An arginine stands on a helix right beside an isoleucine, setting a positive charge against hydrophobic surface. This pair belongs to the target, an Hpt domain-containing protein from Arthrobacter, and the binder facing it is an antibody Fv.

Target sequence: MAANKRPPLVTWSVLRRLEDEFDDPAPARSFVRDFIAYWDDRYLRLVHTVEGGDAAASLDALLSVRITATMIGATRLARLTADLESTLKRGDLGAVAEGLPEMKDCAAATIRELTRKYVNTER

Starting design: VH: EVQLVESGGGLVKPGGSLRLSCAASGFSIYLSFMHWVRQAPGKGLEWVSSIIPLLDETYYADSVKGRFTISRDNSGNSLFLQMNSLRVEDTAVYYCARTAFDFRRYGVKFDKVNWGQGTLVTVSS VL: QSVLTQTPSASGTPGQRVTISCSGSRSLIGGGYVYWFQQFPGAAPQLLIYRGSKRASGVPARFSGSKSDTSASLAISGLRSEDEAHYYCAALDLYSMSLVFGGGTKVTVL

Every structure here is computed, and every verdict on binding comes from a model's rating of the interface, with nothing measured. Binder residues carry H: for the heavy chain or L: for the light chain, while target residues have no prefix. Numbering runs sequentially along each chain. The starting design is the first running best.

## Trial 1: a hydroxyl in CDR-L3

What happens when L:Y95F removes the tyrosine's hydroxyl?

Prediction: The design ranks about level with the running best, which stays. L:Tyr95 rests against Leu59 and Lys89, with a backbone hydrogen bond to the latter. Phenylalanine loses that bond but keeps the packing and reaches Ala55, suggesting that nonpolar contact is enough here.

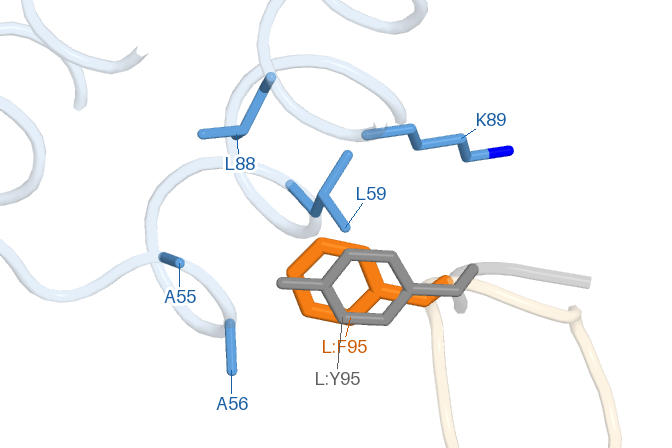
L:Y95F near Ala55, Leu59 and Lys89, with the old side chain gray, the new one orange and target residues blue. These views use one predicted model apiece and draw its polar contacts as dashes; the text counts only contacts that most of the models share.

## Trial 2: CDR-H1 and CDR-H2

How does the design respond to H:Y30M with H:L55K?

Prediction: Its rank hardly moves, and neither substitution is kept. H:Tyr30 only grazes Arg17 and Glu21, whereas methionine settles against Glu21. H:Lys55 retains the leucine's contact with Thr70 but brings a positive charge near Arg66. A gain and a penalty may cancel, or both may be negligible.

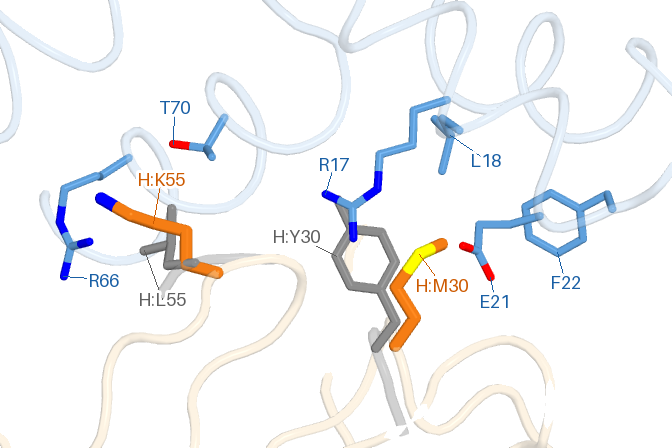
H:Y30M and H:L55K with Arg17, Glu21, Arg66 and Thr70.

## Trial 3: two tyrosines

What follows from combining H:Y106F and L:Y95H?

Prediction: The modelled interface deteriorates, so the pair is dropped. In CDR-H3, H:Phe106 preserves the tyrosine's packing against Arg42 and Arg45 and adds a backbone hydrogen bond to Ser64. The more polar L:His95 leaves Leu59 and only brushes Lys89. That makes histidine the likelier cause, though it is not tested alone.

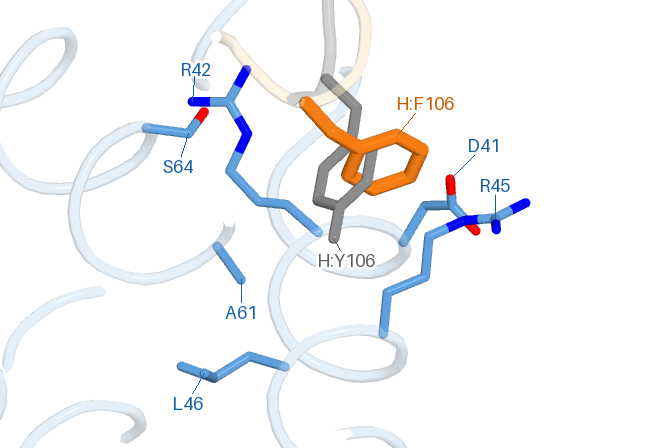
H:Y106F among Asp41, Arg42, Arg45 and Ser64.

## Trial 4: a ring and an acid

How do H:V108F and L:Y95E fare together?

Prediction: By the model, this design is less likely to bind, and it is set aside. H:Phe108 in CDR-H3 meets Leu63 and Ser64 just as valine does. L:Glu95 forms no salt bridge with Lys89 and gives up most of the tyrosine's contact with it and Leu59. Charge may suit this spot poorly, but H:Tyr106 also loses Arg42 and Arg45, so the cause is uncertain.

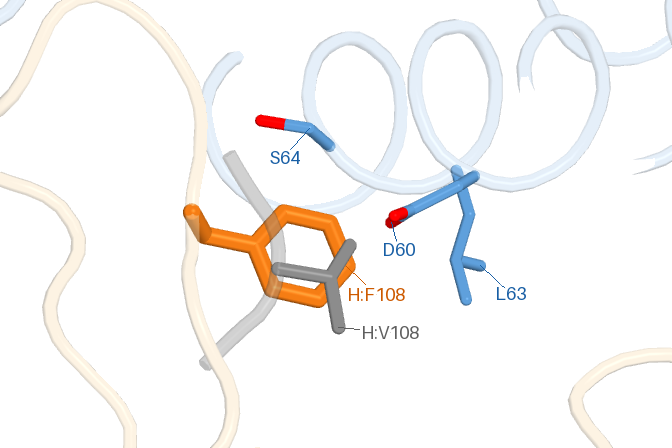
H:V108F beside Asp60, Leu63 and Ser64.

## Trial 5: two smaller side chains

What is the effect of H:L54V with H:Y106D?

Prediction: Predicted affinity is higher, and this design becomes the running best. In CDR-H2, H:Leu54 touches Met71, while the shorter valine fits against Ile67, Thr70 and Met71. Its neighbor H:Leu55 also gains Ile67. H:Asp106 keeps Arg45 and loses Arg42, without forming a salt bridge. A compact hydrophobe may let CDR-H2 sit better on the helix, although this trial cannot separate the substitutions.

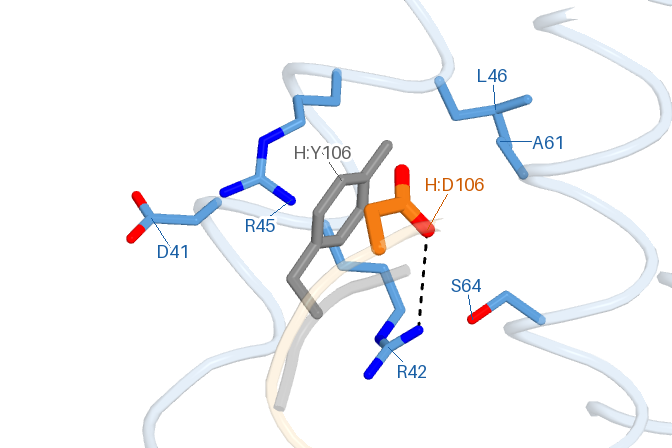
H:Y106D with Asp41, Arg42, Arg45 and Ser64.

## Trial 6: the neighboring leucine

What does the same shortening do next door, in H:L55V?

Prediction: There is no clear change in rank, and leucine stays. Valine holds Thr70 but lets go of Ile67, which H:Phe33 now contacts. That replacement may offset the loss.

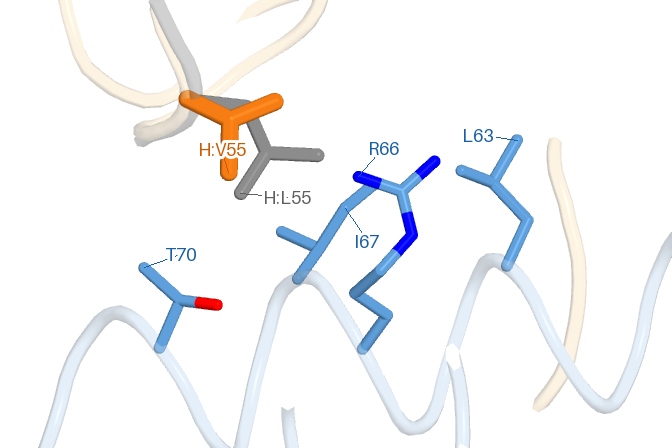
H:L55V near Arg66, Ile67 and Thr70.

## Trial 7: a flexible side chain

How does L:Y95M compare with the running best?

Prediction: The two rank much alike, so tyrosine remains. Methionine lies against Leu59 and Lys89, as tyrosine does, but without the backbone hydrogen bond. Both nonpolar replacements preserve this packing, which appears to matter more than an aromatic ring.

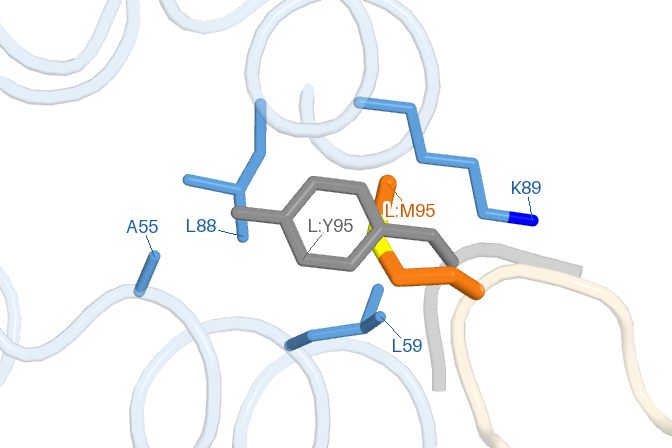
L:Y95M with Ala55, Leu59 and Lys89.

## Trial 8: two hydrophobic replacements

What comes of H:E57F together with L:G31M?

Prediction: Predicted affinity is far lower, and both are discarded. H:Glu57 in CDR-H2 forms a salt bridge with Arg66, which the uncharged phenylalanine scarcely reaches. In CDR-L1, L:Met31 skims Ala56 much as glycine does. The binder also shifts on the target, losing contacts with Phe31 and Arg45. The broken bridge is a plausible cause, though replacing a glycine could also strain its loop.

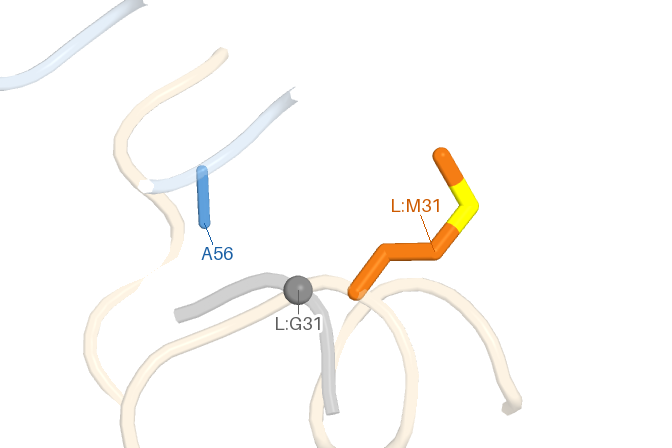
L:G31M beside Ala56.

## Trial 9: around Asp60

What happens with L:Y33F and L:R51S?

Prediction: The modelled interface is about as good as before, and the running best stands. In CDR-L1, L:Phe33 still leans on Asp60 but lacks the tyrosine's hydrogen bond to it. L:Arg51 in CDR-L2 is only marginally in touch with Asp60, and serine makes no lasting target contact. Neither polar group seems essential.

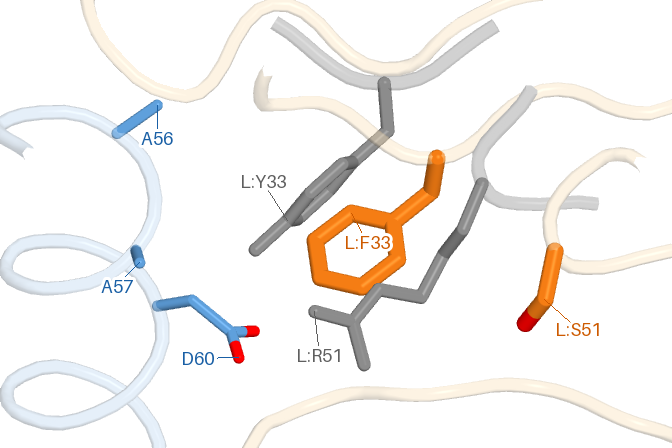
L:Y33F and L:R51S near Ala56, Ala57 and Asp60.

## Trial 10: tyrosine again

What does H:D106Y, restoring the original residue, do?

Prediction: The rank is essentially unchanged, so aspartate stays. Tyrosine spreads across Asp41, Arg42 and Arg45, whereas aspartate meets only Arg45, yet the broader contact brings no evident benefit. This design differs from the start only by H:L54V, which points to valine as the source of the gain in trial 5.

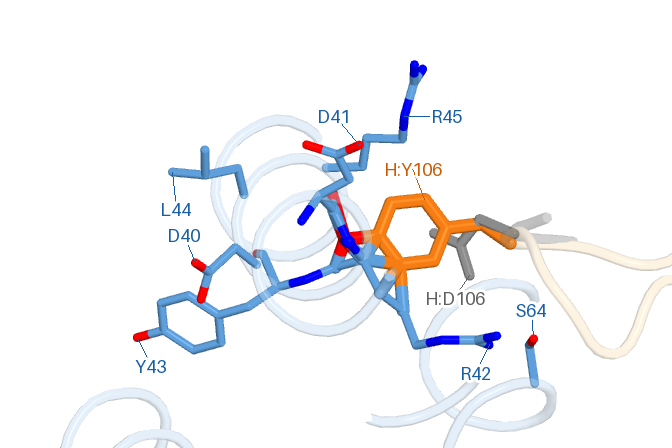
H:D106Y among Asp41, Arg42 and Arg45.

## Trial 11: a charge in CDR-H2

How does the design take H:V54D?

Prediction: It ranks worse, and valine is retained. Aspartate forms a salt bridge with Arg17 but abandons Ile67, Thr70 and Met71. H:Leu55 and H:Phe103 lose Ile67 as well. The new bridge apparently cannot make up for the lost hydrophobic packing.

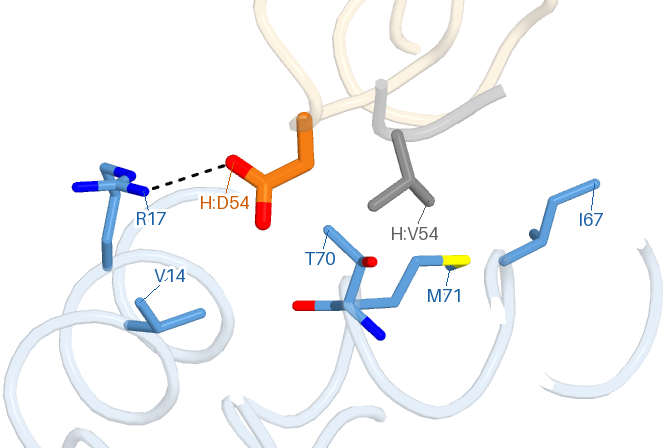
H:V54D with Arg17, Ile67, Thr70 and Met71.

## Trial 12: one hydrophobe for another

What changes with H:L31M in CDR-H1?

Prediction: The design is about as likely to bind, by the model, and leucine is kept. Both side chains rest on the target's Phe31. Similar in size and both nonpolar, they probably cover the ring equally well.

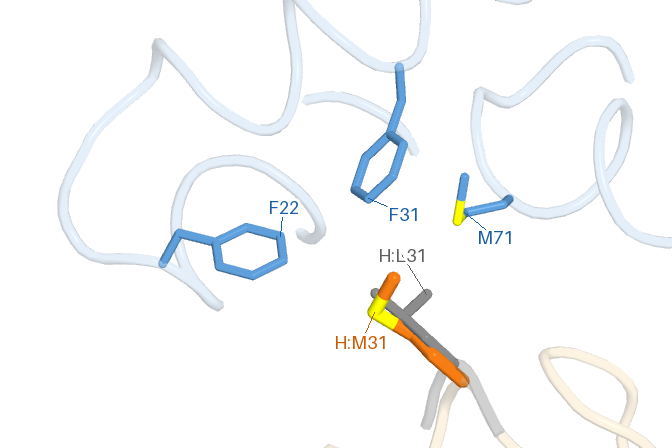
H:L31M near the target's Phe22, Phe31 and Met71.

## Trial 13: an indole beside arginine

What does H:E57W do on its own?

Prediction: The modelled interface deteriorates sharply, so glutamate stays. Tryptophan lies against Arg66 but cannot replace the salt bridge. Elsewhere, H:Leu55 and H:Phe103 lose Ile67, and H:Phe101 loses Thr68. Both trials with a ring here show large predicted losses, suggesting that the charge pair helps anchor the binder, though bulk may also contribute.

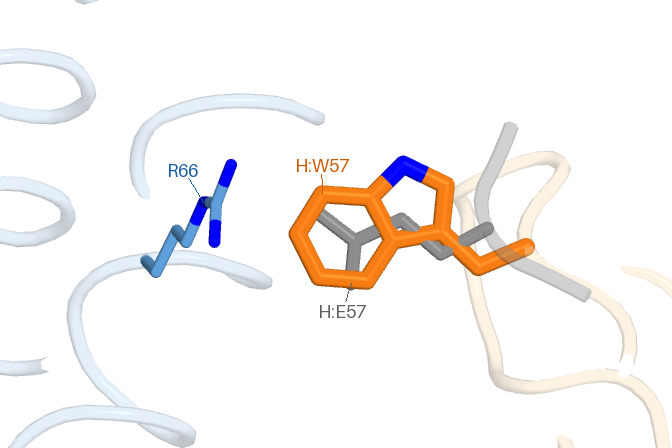
H:E57W beside Arg66.

## Trial 14: a hydroxyl in CDR-H3

How does H:F103Y fare alongside L:Y95M?

Prediction: Predicted affinity stays about the same, and neither is carried forward. H:Phe103 nestles against Phe31, Ile67, Thr68 and Met71. Tyrosine keeps Phe31, Met71 and a backbone hydrogen bond to Arg42, but loses Ile67 and Thr68. L:Met95 behaves as in trial 7, holding Leu59 and Lys89 without the hydrogen bond. Since it is neutral alone, the added hydroxyl seems tolerated too.

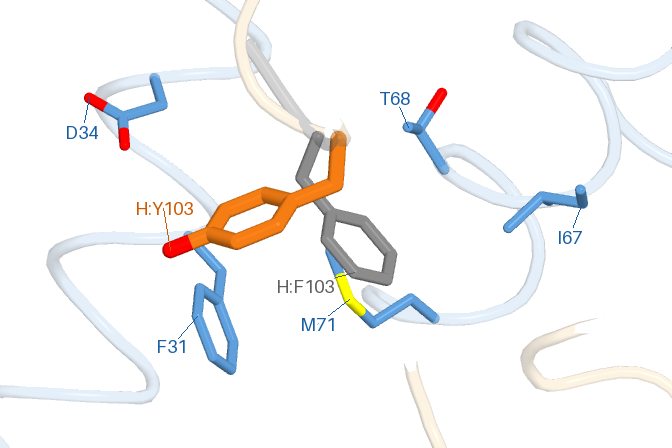
H:F103Y with Phe31, Ile67, Thr68 and Met71.

## Trial 15: a proline in CDR-H2

What results from H:P53V?

Prediction: The design ranks far better and becomes the running best. H:Pro53 touches Ile67, while valine has no persistent target contact. Elsewhere, H:Ser28 gains a hydrogen bond to Glu21, H:Tyr30 meets Arg17 and H:Leu55 reaches Arg66. H:Val54 keeps Met71 but releases Ile67 and Thr70, and H:Phe101 leaves Ser64. Removing proline's backbone constraint may let the loops settle differently, but the contacts alone do not explain so large a gain.

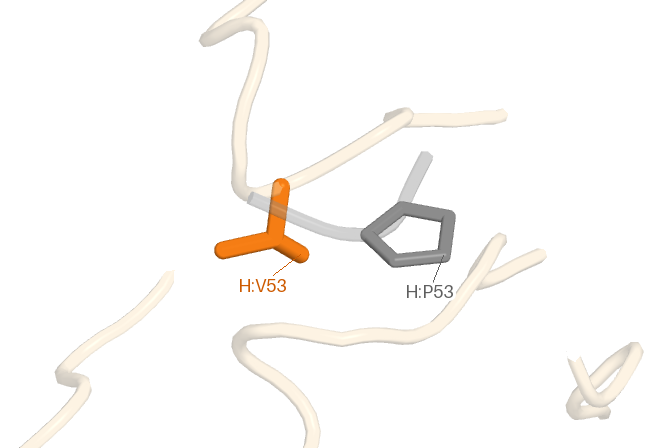
H:P53V with the old binder laid onto the new pose and no target residue close enough to be drawn.

## What the target wants

The overall best carries H:P53V, H:L54V and H:Y106D. It ranks far better than the start, and the model is confident in its interface.

Final design: VH: EVQLVESGGGLVKPGGSLRLSCAASGFSIYLSFMHWVRQAPGKGLEWVSSIIVVLDETYYADSVKGRFTISRDNSGNSLFLQMNSLRVEDTAVYYCARTAFDFRRDGVKFDKVNWGQGTLVTVSS VL: QSVLTQTPSASGTPGQRVTISCSGSRSLIGGGYVYWFQQFPGAAPQLLIYRGSKRASGVPARFSGSKSDTSASLAISGLRSEDEAHYYCAALDLYSMSLVFGGGTKVTVL

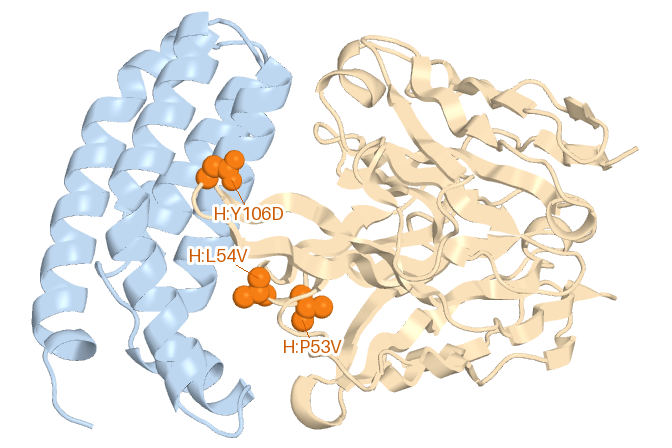
The whole final complex, with the target pale blue, the binder pale orange and side chains that differ from the start as orange spheres.

The predictions favor glutamate at H:57, paired with Arg66, and a compact hydrophobe at H:54, against Met71. They favor valine over proline at H:53, probably for its effect on loop shape.

Hydrophobic side chains carry much of the remaining modelled interface. H:Leu31 covers Leu18, Phe22 and Met71, H:Leu55 and H:Phe101 meet Ile67, and H:Phe103 lies on Phe31, Thr68 and Met71. In the light chain, L:95 accepts tyrosine, phenylalanine or methionine against Leu59 and Lys89. Polar links from H:Ser28 to Glu21, H:Arg105 to Asp41 and H:Lys109 to Asp60 complete the fit, though no trial substitutes them. H:106 has latitude, taking aspartate or tyrosine about equally.

The predictions argue against aromatic rings at H:57 and aspartate at H:54, even when it gains a salt bridge. Less firmly, since each comes with another substitution, they also disfavor histidine or glutamate at L:95.